User: What is the target, and where does the binder meet it?

Advisor: It is a DUF5615 domain-containing protein from Alphaproteobacteria, possibly just one domain. The site is a helix and a neighboring strand, with hydrophobic side chains flanked by charged ones. Every structure and binding effect described here is a computational prediction, not a measurement.

User: The target sequence is: MKFIIDSQLPPALAVRLTAMGHASWHIGELAALDAPDAAICALAAQRGCAIISKDADFLRLTMSHGVPLLWLRVGNCSNASLLDIVCGRMAVVVATFEGGERIVELR

The starting nanobody is: QVQLVESGGGLVQAGGSLRLSCAASGFTVRSYVMAWYRQAPGKEREWVAAIRAGGRKTKYADSVKGRFTISRDNAKNTVYLQMNSLKPEDTAVYYCYVIMRTEYWGQGTQVTVSA

The two are predicted to dock like this:
Amino acid sequence: MKFIIDSQLPPALAVRLTAMGHASWHIGELAALDAPDAAICALAAQRGCAIISKDADFLRLTMSHGVPLLWLRVGNCSNASLLDIVCGRMAVVVATFEGGERIVELR
Amino acid sequence: QVQLVESGGGLVQAGGSLRLSCAASGFTVRSYVMAWYRQAPGKEREWVAAIRAGGRKTKYADSVKGRFTISRDNAKNTVYLQMNSLKPEDTAVYYCYVIMRTEYWGQGTQVTVSA
Repeated sequence: MKFIIDSQLPPALAVRLTAMGHASWHIGELAALDAPDAAICALAAQRGCAIISKDADFLRLTMSHGVPLLWLRVGNCSNASLLDIVCGRMAVVVATFEGGERIVELR
Repeated sequence: QVQLVESGGGLVQAGGSLRLSCAASGFTVRSYVMAWYRQAPGKEREWVAAIRAGGRKTKYADSVKGRFTISRDNAKNTVYLQMNSLKPEDTAVYYCYVIMRTEYWGQGTQVTVSA
């Protein structure tokens, strides 16, 4: 499964997910870092990607574009902890999206 | 309310077997991806196995492939982890896990494998 990583998340997440076999790109690799959220969703839909973001604004946008969303509601934590949480859940997250769920929330 | 209750942990010698159970309530185990995680002392929780919704497709971490089997009994609303050829490095608290919109964890069951 492929992912686009929102601008506020560390680029290292895309590197680590790709190393695990989940082709992923930080949005800065694909567009301007200030690209509108709707443009990010349109790009994700075109590329067959899910979006990873902390921003609740993606809830409505991903639904309207038919794009799966991994919504991160983890508290204040280091980038290392964020990567560990996301990567440690990814096998179940991917299986859940492939089963037809469109939004998965991690806390 | 969603609840996951693990059982079947204990002390076992290396090479032995255990079967863990996860009794679920508040949802139907058939409808969701179910998983087992484990946490050894001083380490992060690690994914062990998953079983897909609606079917019997399973996936395993490399460290347990060929030794562990995840299964589901839809009539009992229960998920199992059959653990064979146990090693001391399998010593951990084992957690049942489901993602719906958000994630839910069981309380955990201790598995201790002595040399």

Numbering runs sequentially along each chain, not by an antibody scheme. Which binds more tightly, this parent sequence or a variant with the binder mutations V33->A and T102->K?

Advisor: The variant, by prediction, so it becomes the parent sequence. In CDR1, the smaller A33 keeps touching target A95 but loses V92. In CDR3, K102 only grazes target E105, giving up threonine's packing and backbone hydrogen bond there. Binder I99 trades contact with target V93 for a backbone hydrogen bond with T96, and binder E44 no longer sits near the like-charged target D84. These shifts may help, but neither mutation can be credited alone.

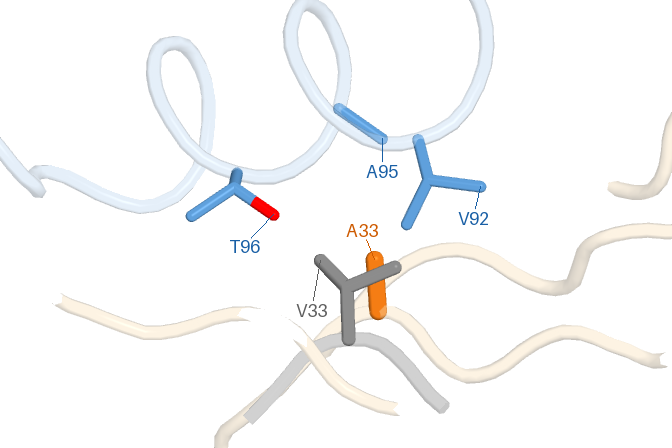
V33->A near target V92, A95 and T96, with the old side chain gray, the new one orange and target residues blue. Each close-up shows one of several predicted models, with close polar atoms joined by dashes; the text follows the consensus of the predictions, so the two can differ.

User: How would you describe the impact of A50->P with Y97->G?

Advisor: Strongly negative, most likely: no reliable complex is predicted. In the parent, A50 in CDR2 just brushes target V92, while Y97 in CDR3 lies against R89 and V92. Glycine removes that aromatic cover, and proline may distort the binder's strand.

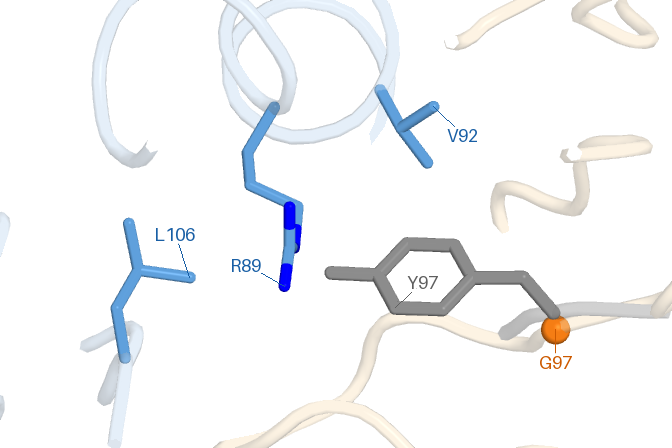
Y97->G overlaid on the parent's pose, near target R89, V92 and L106.

User: Does Y32->F with A35->S impair binding?

Advisor: Yes, severely in the prediction, which finds no dependable pose. Both sit in CDR1, where Y32 grazes target E101 and A35 rests on target V92. Serine would put a polar hydroxyl against a hydrophobic side chain, a plausible cost, though the tyrosine's hydroxyl disappears at the same time.

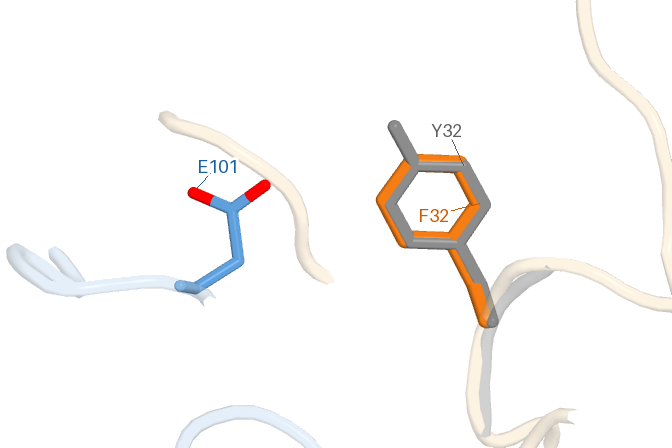
Y32->F overlaid on the parent's pose, near target E101.

User: Could K102->Y with E103->V give a tighter hold?

Advisor: No, a much looser hold is expected, with no clear docking. Binder K102 hardly contacts the target, but binder E103 forms a salt bridge with target R89, packs against L106 and hydrogen-bonds to the backbone of R107. Valine can supply neither polar interaction, so it is the likelier culprit.

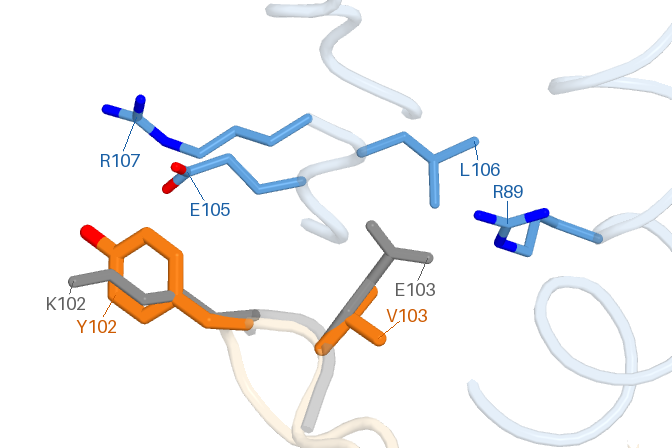
E103->V and K102->Y overlaid on the parent's pose, near target R89, E105, L106 and R107.

User: I need a binder at least as good as the parent sequence. Does A33->G with Y97->E clear that bar?

Advisor: No, it is predicted to fall far short and has no convincing pose. Glycine removes the methyl group touching target A95. Glutamate might seem a partner for target R89, but it also replaces the ring covering V92, and burying a charge there is probably costly.

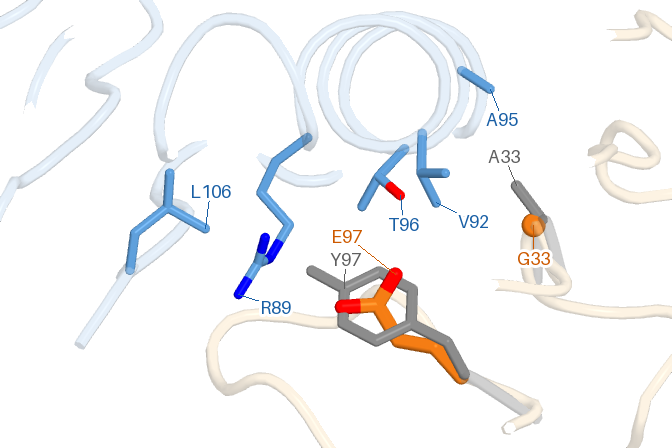
Y97->E and A33->G overlaid on the parent's pose, near target R89, V92 and A95.

User: Compare the Y32->L, R52->H, R101->K variant with the parent sequence. Which binds more tightly?

Advisor: The parent is predicted to. L32 loses the faint contact with target E101. In CDR2, H52 touches target A95 but has only a hydrogen bond to E98 where arginine makes a salt bridge. In CDR3, binder R101 packs against target I103 and holds target E105 by both a salt bridge and a backbone-to-backbone hydrogen bond, whereas K101 merely grazes E105. Binder I99 also regains target V93 and loses its bond to T96. The lost salt bridges plausibly explain the drop.

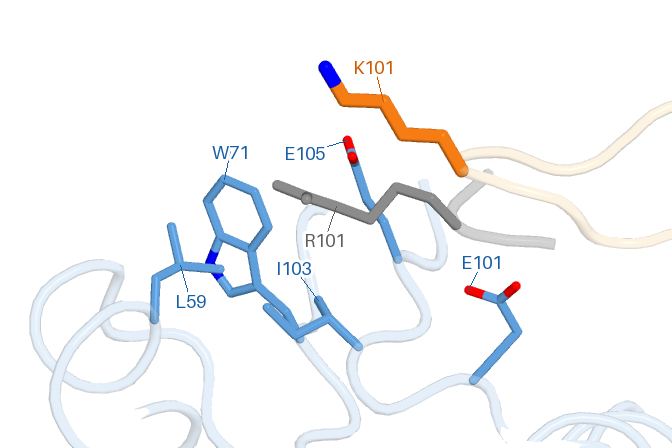
R101->K near target E101, I103 and E105.

User: What is the impact of Y97->E, R101->Y and E103->Q together?

Advisor: Very negative, most likely, as the modelled binder finds no trustworthy position. This removes the ring over target V92 and the charges that pair with target E105 and R89. Any of these CDR3 losses could be responsible.

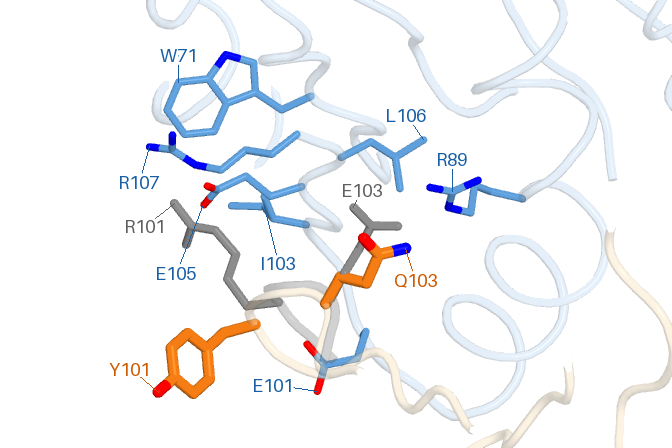
R101->Y and E103->Q overlaid on the parent's pose, near target R89, I103 and E105.

User: Does Y32->F with A50->P weaken binding?

Advisor: Yes, the predicted loss is large and the pose uncertain. The original residues only skim target E101 and V92, so lost contacts explain little. Proline lacks the backbone NH that a strand uses for pairing, which may matter, but each mutation has also appeared in another poor variant.

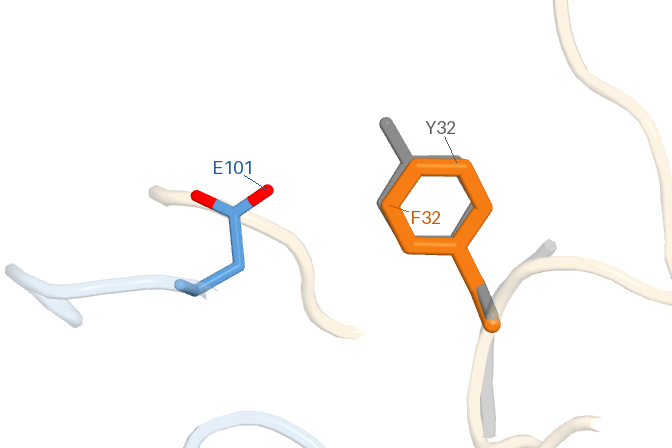
Y32->F near target E101.

User: Could Y32->I, I99->V and R101->Q tighten the hold?

Advisor: No, the computed hold is far looser, without a well-defined complex. Binder I99 in CDR3 fits against target V92, T96 and V104, and the shorter valine may underfill that space. Glutamine cannot keep the salt bridge to target E105. The light touch of Y32 on target E101 is also at stake.

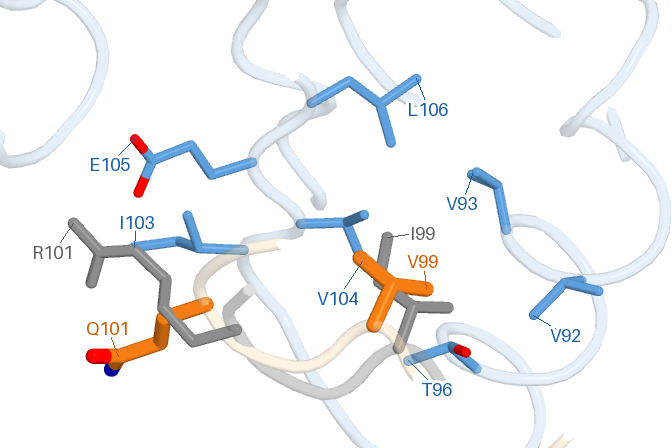
I99->V and R101->Q near target V92, T96, V104 and E105.

User: Is A35->L with R52->Q at least as good as the parent sequence?

Advisor: No, it is expected to be much weaker, with no credible pose. Binder A35 already touches target V92, so leucine may crowd it, and glutamine gives up the charge that pairs with target E98.

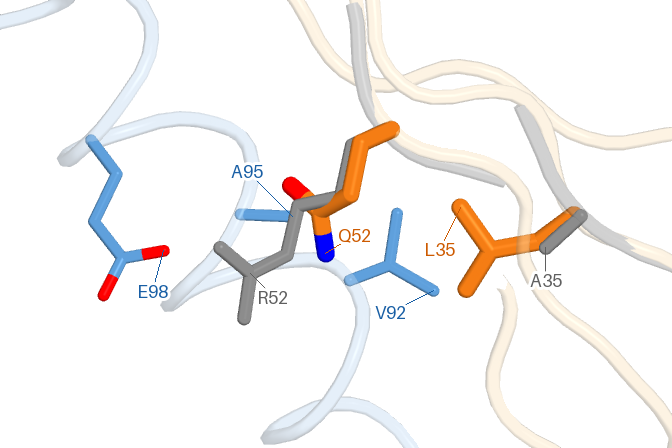
R52->Q and A35->L overlaid on the parent's pose, near target V92, A95 and E98.

User: Which binds more tightly, the parent sequence or the Y32->T, R101->E variant?

Advisor: The parent, by a wide predicted margin; the variant's placement is unresolved. Threonine removes the ring beside target E101. Probably more important, reversing the charge at binder position 101 would turn attraction to target E105 into repulsion.

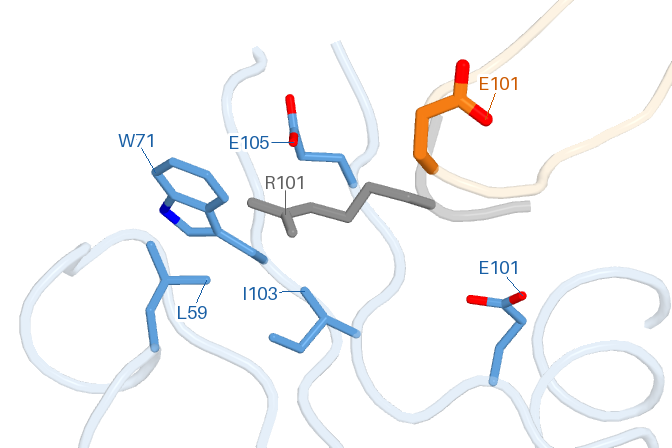
R101->E overlaid on the parent's pose, near target E101, I103 and E105.

User: How would you describe the effect of Y32->D with R101->D?

Advisor: Sharply negative, most likely, and no reliable pose emerges. The aspartates would face target E101 and E105, both acidic, and the short side chain is unlikely to replace arginine's packing against target I103.

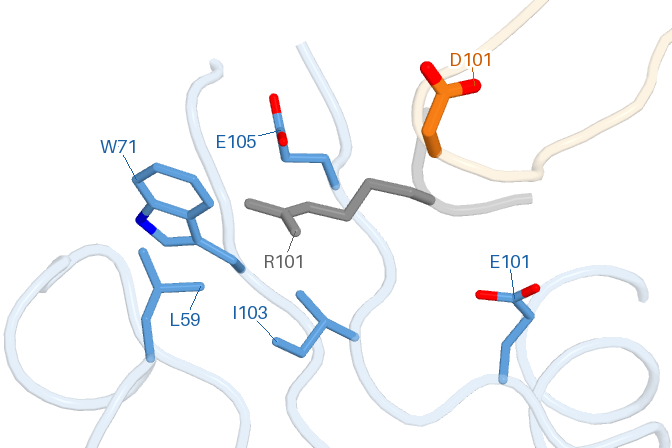
R101->D overlaid on the parent's pose, near target E101, I103 and E105.

User: Does Y32->W with Y97->F impair binding?

Advisor: Yes, heavily, according to a prediction that cannot place the binder with confidence. Phenylalanine retains a ring that could cover target R89 and V92, and Y32 has little contact to lose, so the contacts do not explain this. Either the missing hydroxyl or tryptophan's bulk could matter.

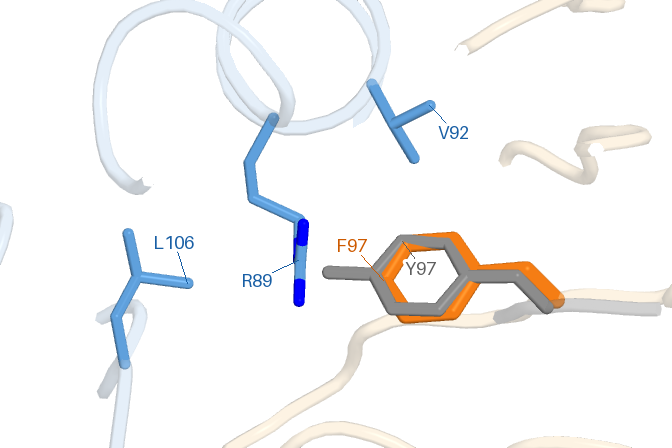
Y97->F near target R89, V92 and L106.

User: Could A33->V, A50->L and K57->R give a tighter hold?

Advisor: Yes, a tighter hold is predicted, and this becomes the parent sequence. Where A50 just brushes target V92, L50 packs against A91, V92 and A95. The restored V33 touches A95 as alanine does, and position 57 in CDR2 has no lasting target contact with either residue. The gain comes even though binder I99 loses its hydrogen bond to target T96 and binder E44 is again near target D84. Leucine's wider hydrophobic contact is the likeliest reason, though it is not tested alone.

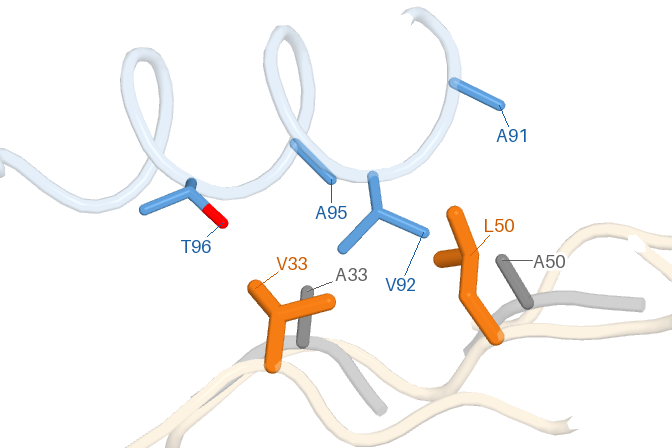
A33->V and A50->L near target A91, V92, A95 and T96.

User: Does Y32->Q with L50->I match or beat this parent sequence?

Advisor: No, it falls short in the prediction. I50 still meets target A91 and V92 but loses A95, and Q32 loses the slight contact with target E101. Isoleucine branches closer to the backbone than leucine, so its shape may cover this helix less well.

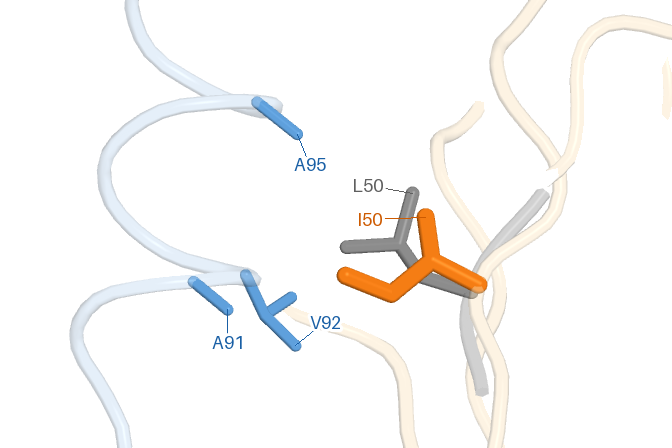
L50->I near target A91, V92 and A95.

User: Between the parent sequence and V33->I with Y97->V, which binds more tightly?

Advisor: The parent is expected to, by far, and the variant has no dependable pose. Isoleucine adds bulk where V33 already touches target A95. Valine at 97 is hydrophobic but probably too small to span target R89 and V92 as tyrosine does.

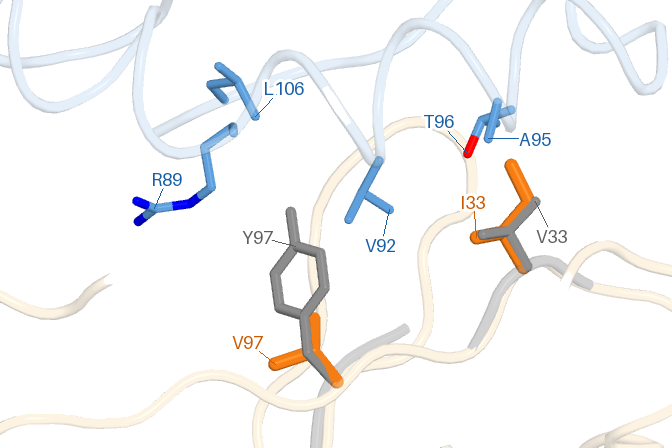
V33->I and Y97->V overlaid on the parent's pose, near target R89, V92 and A95.

User: What impact does R52->K with E103->R have?

Advisor: A large negative one, most likely, with no clear docking predicted. Binder R52 now packs against target A95 as well as pairing with E98, and lysine keeps its charge but not its shape. The more obvious problem is at binder position 103, where arginine would face target R89 in place of a salt-bridging glutamate.

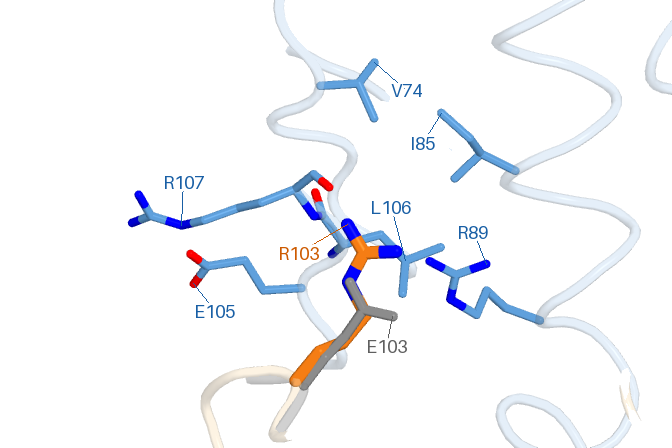
E103->R overlaid on the parent's pose, near target R89, L106 and R107.

User: Does R56->G with M100->K impair binding?

Advisor: No, it improves predicted binding, and the variant becomes the parent sequence. Position 56 in CDR2 has no persistent target contact before or after. In CDR3, M100 grazes target I103 and V104, while K100 makes no steady contact. The contacts therefore do not account for the gain, which may reflect a change in the loops' preferred shape.

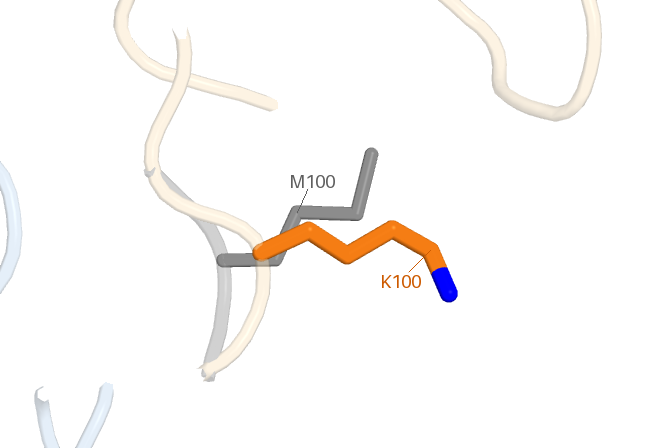
M100->K, with no target residue close enough to be drawn.

User: Could Y97->I, I99->R and E103->M strengthen the hold?

Advisor: No, a far looser hold is predicted, without a convincing complex. Arginine would push a charge into the largely hydrophobic patch of target V92, V93, T96 and V104 that binder I99 occupies. The variant also loses the ring against target R89 and V92 and the salt bridge to R89.

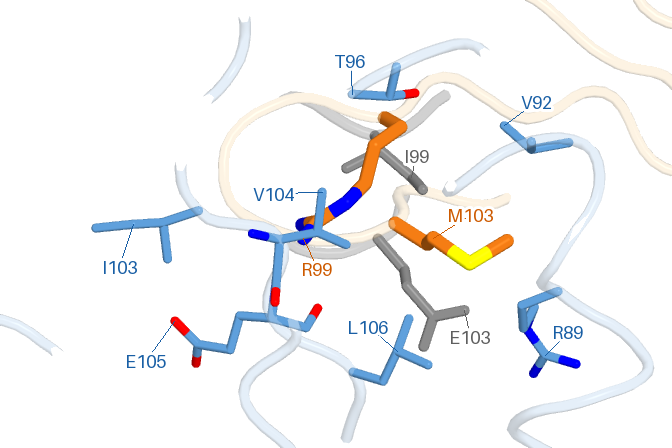
I99->R and E103->M overlaid on the parent's pose, near target R89, V92, V104 and L106.

User: Which design is best overall?

Advisor: The variant that adds R56->G and M100->K: QVQLVESGGGLVQAGGSLRLSCAASGFTVRSYVMAWYRQAPGKEREWVALIRAGGGRTKYADSVKGRFTISRDNAKNTVYLQMNSLKPEDTAVYYCYVIKRKEYWGQGTQVTVSA

It also carries A50->L, K57->R and T102->K relative to the start, with position 33 back at valine. Its predicted binding is much better than the starting design's, and its modelled interface is confident.

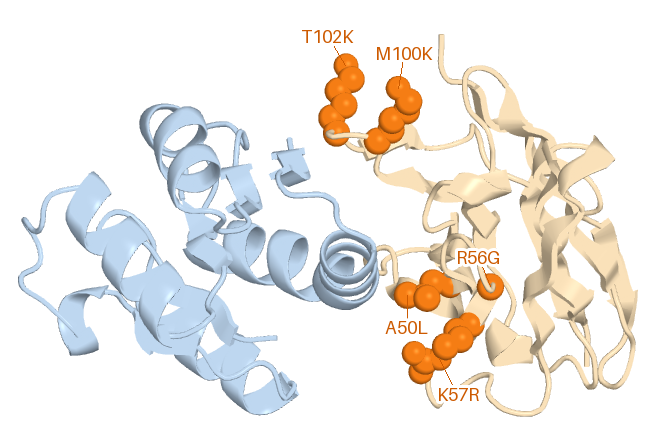
The whole final complex, with the target pale blue, the binder pale orange and side chains that differ from the start as orange spheres.

User: What does this target want from a binder?

Advisor: The predictions favor hydrophobic cover on the target's helix, centered on V92. That means leucine at binder position 50 against A91, V92 and A95, tyrosine at 97 across R89 and V92, isoleucine at 99 reaching between helix and strand, and alanine or valine at 33. The binder's framework adds Y37 on target V92 and the G88 backbone, W47 on A91 and W105 on R89, although none of these is varied.

Around that patch they favor complementary charges: binder R52 for target E98, binder R101 for target E105 and binder E103 for target R89. Positions 56, 57, 100 and 102, which make little or no contact in the best design, accept some changes.

They disfavor removing or reversing those charges, putting a charge into the hydrophobic patch and placing proline at 50. Every variant that replaces binder Y32, A35 or Y97 is also predicted to bind less well. Since the mutations always come in groups, these preferences are inferences rather than isolated effects.